Mutations in a nanobody directed at a stress-response A/B barrel protein

An alanine in a helix of the target offered the starting nanobody both a methyl group to rest against and a backbone atom for hydrogen bonding. The target was a stress-response A/B barrel domain-containing protein from Pentapetalae, possibly represented here by a single domain. All structures and changes in binding were computed, and none was measured.

Target sequence: MGEFKHLAVVKFKDGAAVDEILKGLQDLISQVDTVKSFEWGQDLESHEMVRQGFTHVFTVTFGTKDEFDAYVAHPKHVEFSTVFLAAIEKVVVLDFHSISVKPTPAA

Starting nanobody: QVQLQESGGGLVEAGGSLRLSCLGSGLTEPFKVMGWFRQAPGKEREFVASILSNGKVKNYADSVKGRFTISRDNAKNTVYLQMSSLKPEDTAVYYCAGLLRSLEWVWGQGTQVTVSS

Predicted structure:
Amino acid sequence: MGEFKHLAVVKFKDGAAVDEILKGLQDLISQVDTVKSFEWGQDLESHEMVRQGFTHVFTVTFGTKDEFDAYVAHPKHVEFSTVFLAAIEKVVVLDFHSISVKPTPAA
Amino acid sequence: QVQLQESGGGLVEAGGSLRLSCLGSGLTEPFKVMGWFRQAPGKEREFVASILSNGKVKNYADSVKGRFTISRDNAKNTVYLQMSSLKPEDTAVYYCAGLLRSLEWVWGQGTQVTVSS
């Protein structure tokens, strides 16, 4: 069973302070030792109708679902989530164990 | 309408114990996570403890670790905070909070805990 991933696909409200929100999210991630990795990006290629208006994607990786559950309950996450949720127009969230079909070669 | 109601606060001497309860109502399913926060006069609200729906993951603020215990009864939609070895610094209004699966936090009205020296 692979690592546990928390995926959020987001459209921010018009006028949202996205840069501040992204910096706050990175700060939160740095304070949670069980986060194995954090990645985010903004869509560059998709036609708007295909991406259904979503613009940003966030992926947080944990070793286990229990670590993800602890992250959800973490006091810093609780505080940040109120700011984050207020700034988004819509979101899709998927929480899953990854399955690696073409594993990354060892460094 | 989802609501949280705290109870069990009061006046207690230093070194004493209290048990707080927080009852959820209006729920169609258990909160994903529940927790306790507190606010002393003139200070910002601070985290005290949290617990996941399965009861396995519990978190505590450093200031209460070893003295407070959080637990929950999902059948009753209730979370408890057992406080022991209380100190005057624990004096505050204690708030219960819960995260719905809709990603919304629900807060209670608070219950006063006063620890006399």

Residues are numbered sequentially along each chain, without an antibody numbering scheme. Each candidate carried one mutation and was compared with the incumbent, the best design up to that point.

(1) S50E altered a CDR2 serine that was hydrogen-bonded to the backbone of the target's A73. The mutation was predicted to destabilize the complex. The candidate could not be placed reliably on the target. A serine reaching the backbone lies close to the helix, where a longer, charged glutamate may not have fitted.

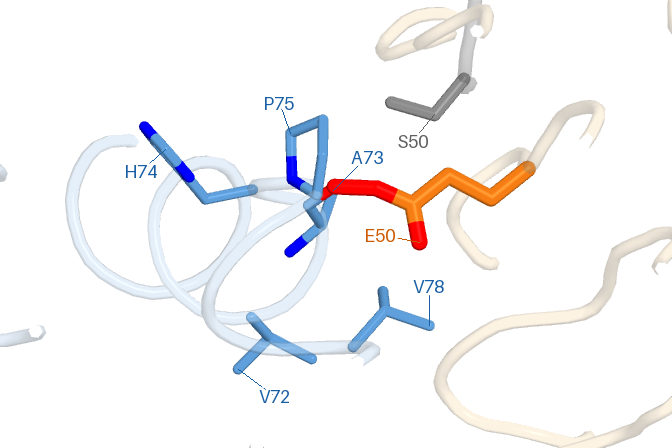
S50E near target residues V72, A73, H74, P75 and V78, with the old side chain gray, the new one orange and the target's residues blue. In every panel, a dashed line is a polar contact in that particular model; only those that persist from model to model count as bonds in the text.

(2) K32L replaced a CDR1 lysine that lay against the target's V72. Per the model, it probably impaired recognition of the target. No dependable binding geometry emerged. Leucine would ordinarily suit a valine neighbour, so lysine's reach or its charge, near the target's D69, may have mattered.

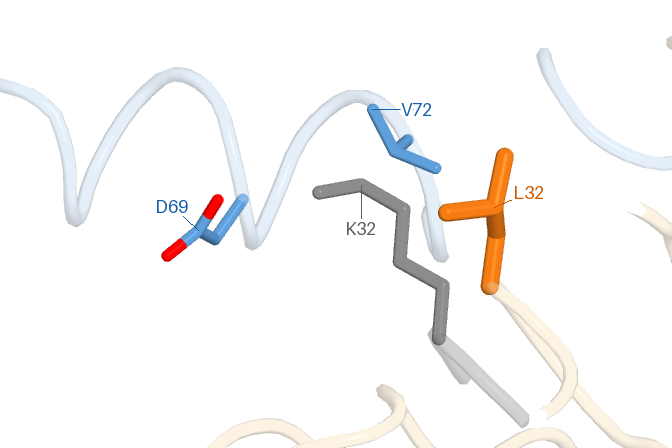
K32L with target residues D69 and V72.

(3) K32G removed the same side chain, which had touched the target's V72, altogether. In summary, the prediction was a setback. The nanobody's position was again uncertain. Together with K32L, this suggested that lysine supplied something that neither a hydrophobic substitute nor a flexible backbone could provide.

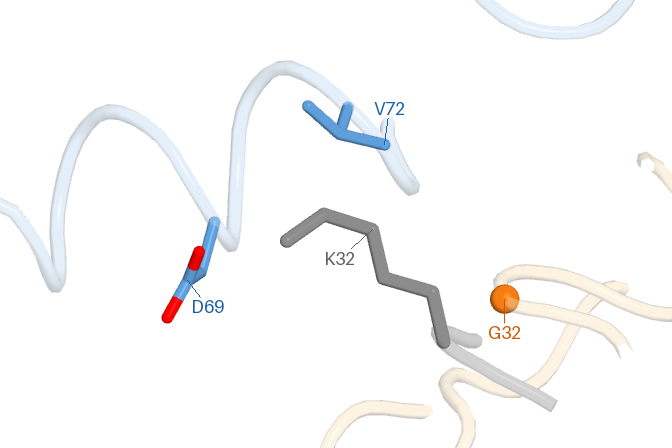
K32G with target residues D69 and V72.

(4) L52F put an aromatic ring in place of a CDR2 leucine that rested on the target's D69. For this variant, the predicted affinity declined. The model settled on no trustworthy arrangement, perhaps because a rigid ring fitted the helix surface less readily than leucine.

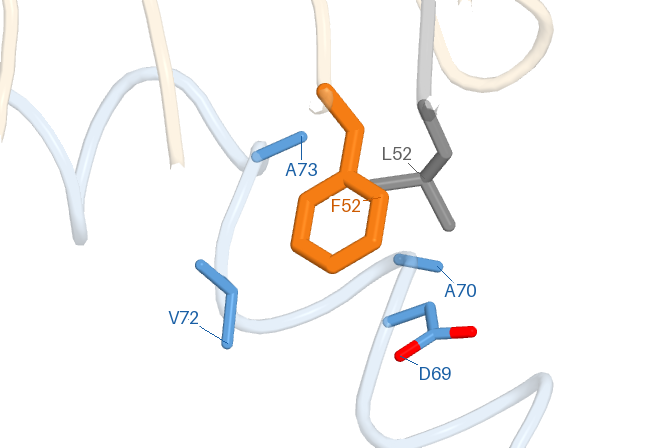
L52F with target residues D69, A70, V72 and A73.

(5) T28E introduced a charge at a CDR1 position with no persistent target contact. With it, the binder was expected to grip the target about as well as before. The glutamate also stayed clear of the interface, which probably explained the indifference. The mutation was not retained.

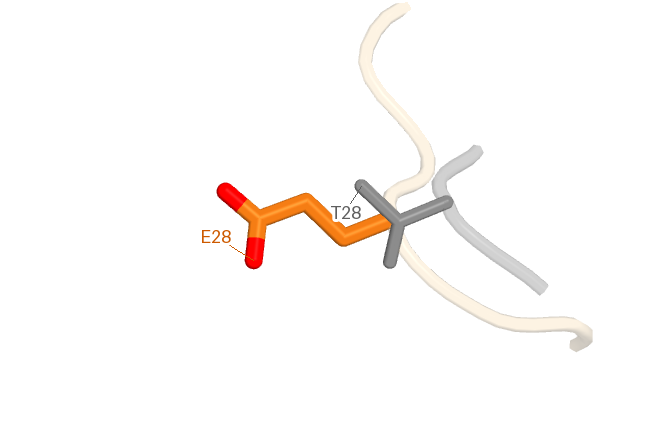
T28E, with no target residue near enough to be drawn.

(6) V57I lengthened a CDR2 valine that touched the target's A70. The computed stability of the complex was essentially unchanged. Isoleucine kept that contact and reached the target's D69, but an extra methylene beside an acidic residue apparently offered little. The starting design remained the incumbent.

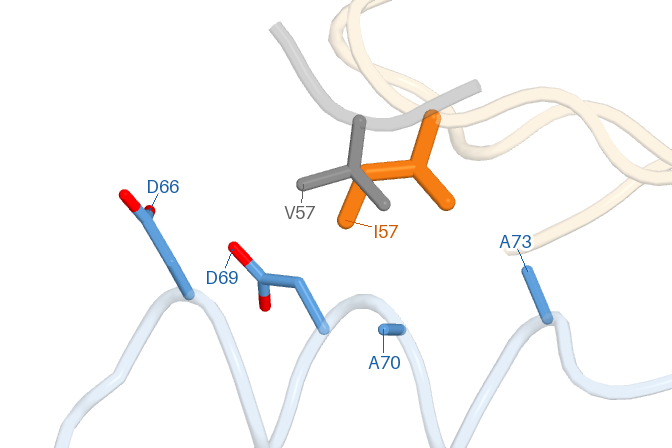
V57I with target residues D66, D69, A70 and A73.

(7) L103Y exchanged a CDR3 leucine that lay on the target's helical residue L85. According to the model, it probably enhanced recognition. Tyrosine reached the target's strands, contacting H6 and V93 and forming a hydrogen bond to D95. A longer side chain with a polar tip seemed to suit this mixed surface, and the candidate became the incumbent.

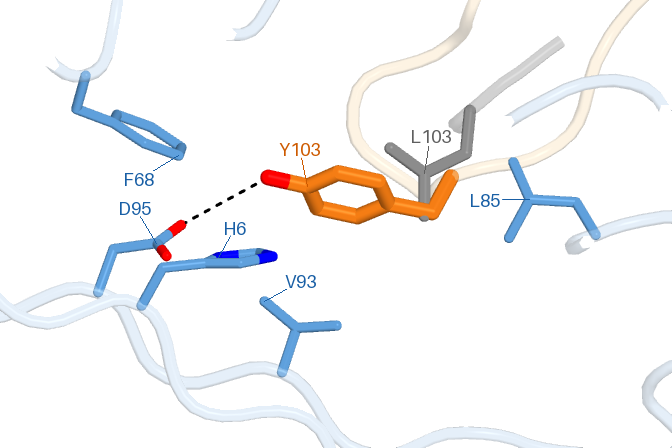
L103Y with target residues H6, F68, L85, V93 and D95.

(8) N59V replaced a CDR2 asparagine that hydrogen-bonded to the backbone of the target's A73 and touched P75. The predicted result was a severe setback. No convincing complex was obtained. Valine could not form the hydrogen bond, and its branching next to the main chain may have crowded this part of the interface.

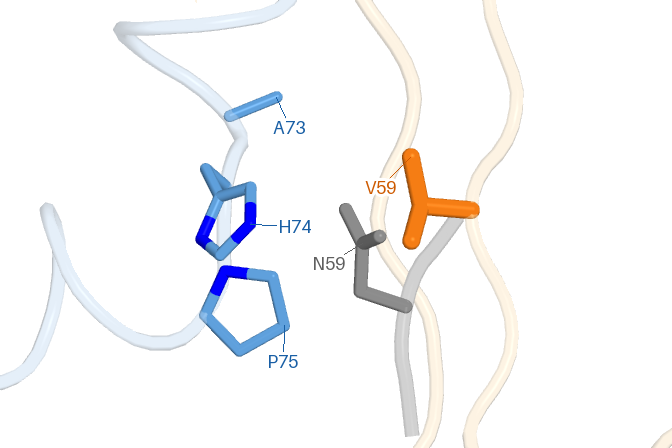
N59V with target residues A73, H74 and P75.

(9) Y103E substituted an acid for the tyrosine that engaged the target's H6, V93 and D95. The modelled affinity held steady. Glutamate lost the bond to D95 but lay against the target's L85, V91 and V93, while the binder's L52 gained a contact with V72. These contacts may have compensated, implying that neither the ring nor its hydrogen bond was indispensable. The incumbent kept Y103.

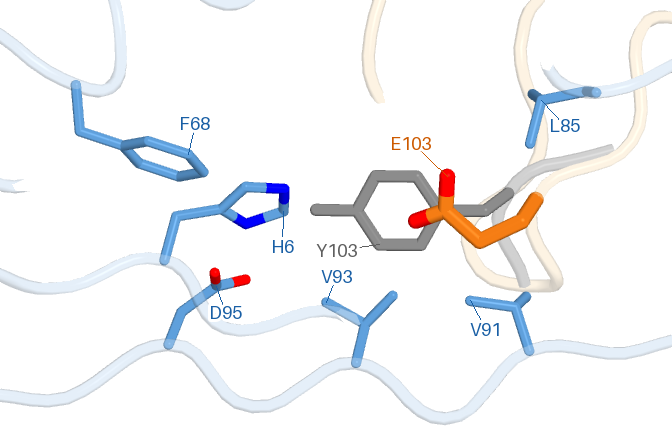
Y103E with target residues H6, F68, L85, V91, V93 and D95.

(10) Y103G stripped away that tyrosine, the binder's link to the target's H6, V93 and D95. This binder was predicted to grip the target far less well. Its placement became unreliable. Since leucine, tyrosine and glutamate had all supported a complex, the position appeared to need a side chain long enough to cover hydrophobic surface, although glycine may also have loosened the loop.

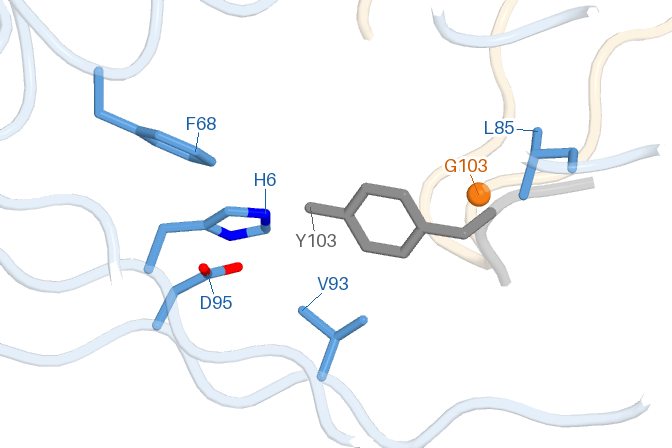
Y103G with target residues H6, F68, L85, V93 and D95.

(11) L52W enlarged the CDR2 leucine, which in the incumbent touched the target's D69 and A73. The mutation strongly destabilized the predicted complex. As with phenylalanine, no well-defined orientation was found, consistent with a space against the helix that admitted leucine but not an aromatic ring.

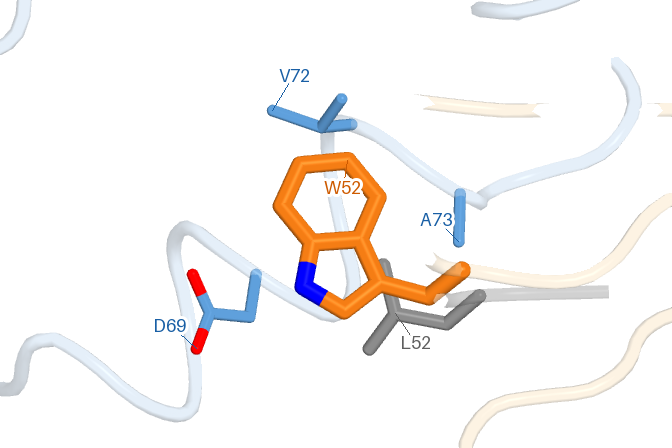
L52W with target residues D69, V72 and A73.

(12) W105Q replaced a CDR3 tryptophan that covered the target's V78 and T82 and hydrogen-bonded to S81. Per the model, recognition was probably much impaired. The candidate had no credible docked position. Glutamine can donate a hydrogen bond, so the broad indole surface was the likelier loss.

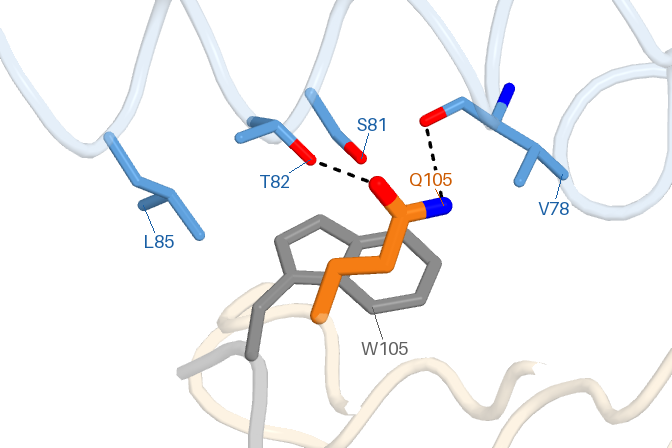
W105Q with target residues V78, S81, T82 and L85.

(13) S50A deleted the hydroxyl through which the binder's serine bonded to the backbone of the target's A73. The calculation indicated a setback. The binding geometry was left unresolved. Alanine adds no bulk, so this result and S50E together pointed to a need for a small hydrogen-bond donor.

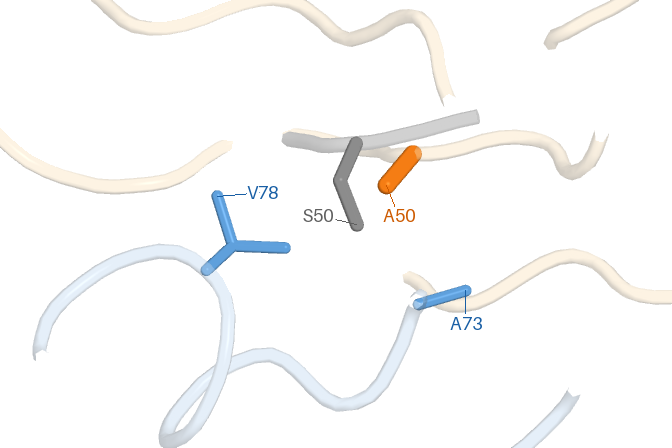
S50A with target residues A73 and V78.

(14) L99I rearranged the branching of a CDR3 leucine that only grazed the target's V72 and L85. The predicted affinity declined sharply, and the model could not position the candidate with assurance. Such faint contacts did not explain the result; the leucine may instead have helped to shape CDR3.

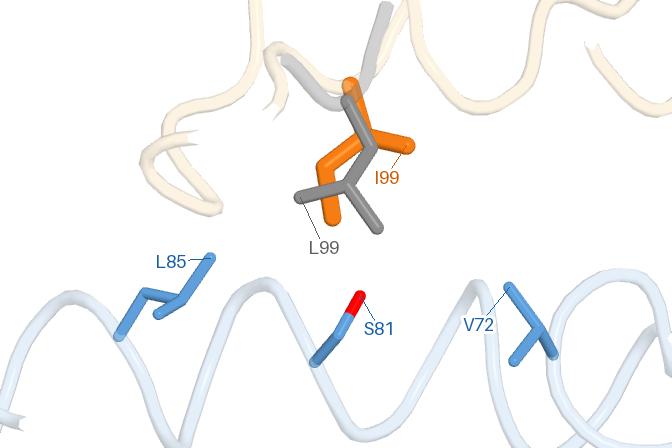
L99I with target residues V72, S81 and L85.

(15) N59G removed the asparagine side chain that bonded to the backbone of the target's A73 and rested on P75. With this mutation, the binder was expected to grip the target better. Glycine merely brushed those residues, and the interface shifted. The binder's L52, V57 and Y103 gained contacts with the target's V72, D69 and L85, respectively, while V33 lost V72 and A73, and Y103 lost H6. The asparagine's hydrogen bond was thus dispensable, and the earlier valine result more plausibly reflected crowding or backbone strain. This candidate became the incumbent.

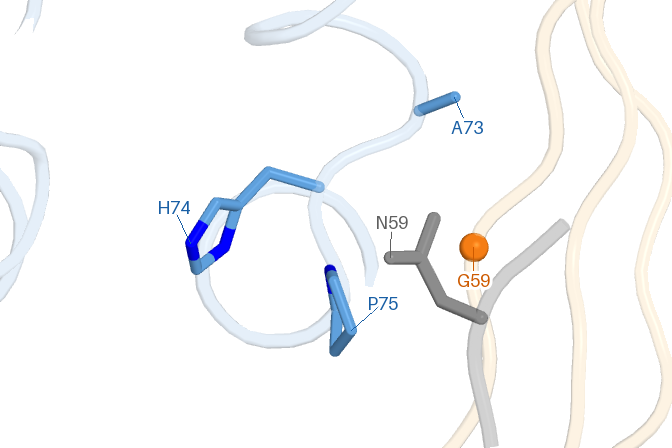
N59G with target residues A73, H74 and P75.

(16) V57Y placed a phenol at the CDR2 position where valine now touched the target's D69. It was predicted to stabilize the complex greatly. Tyrosine lay across the target's D66, D69 and A70 and hydrogen-bonded to D66. The binder's K56 also formed a salt bridge with D66, and V33 regained V72 and A73, although Y103 lost a contact with V91. Unlike isoleucine, tyrosine combined reach with a donor for the acidic patch, which probably accounted for the gain. The mutation was retained.

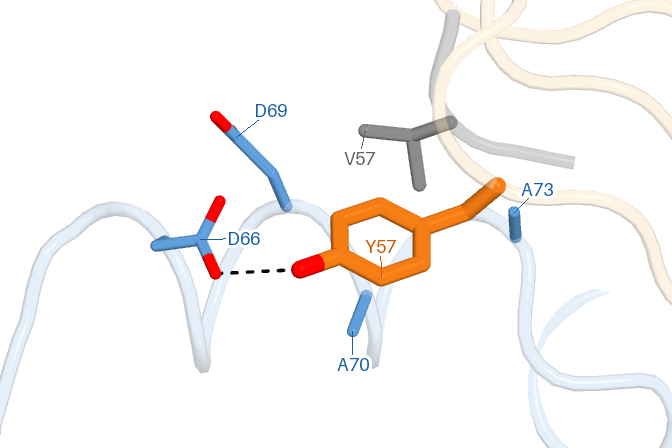
V57Y with target residues D66, D69, A70 and A73.

The best design overall carried L103Y, N59G and V57Y. It was predicted to bind far better than the starting nanobody, with a confidently modelled interface.

Final nanobody: QVQLQESGGGLVEAGGSLRLSCLGSGLTEPFKVMGWFRQAPGKEREFVASILSNGKYKGYADSVKGRFTISRDNAKNTVYLQMSSLKPEDTAVYYCAGLLRSYEWVWGQGTQVTVSS

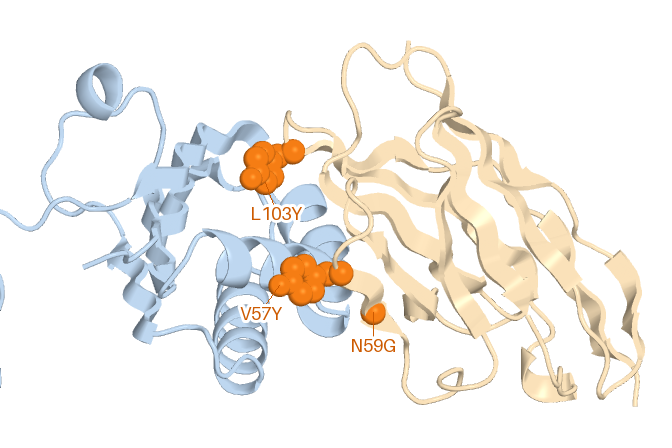
The final complex, with the target pale blue, the binder pale orange and the side chains that differ from the start shown as orange spheres.

The predictions favored a binder that followed the target's helical surface from D66 to L85 and extended onto the neighbouring strands. At the acidic end, they favored tyrosine at binder position 57 and a lysine at 56, both engaging the target's D66. Around the target's V72 and A73, they favored compact side chains: V33, L52 and a serine at 50 to bond with the backbone, with glycine the best residue tried at 59. Further along, the binder's F37, F47, W105 and W107 covered the target's surface from P75 to L85, although only W105 was tested. Position 103 called for a long side chain against the target's L85 and V93, with tyrosine and glutamate performing alike and the bond to D95 absent from the final model. The changes to avoid, on these predictions, were aromatic rings at 52, valine at 59, glycine at 103, and the replacements tried for K32, S50, L99 and W105.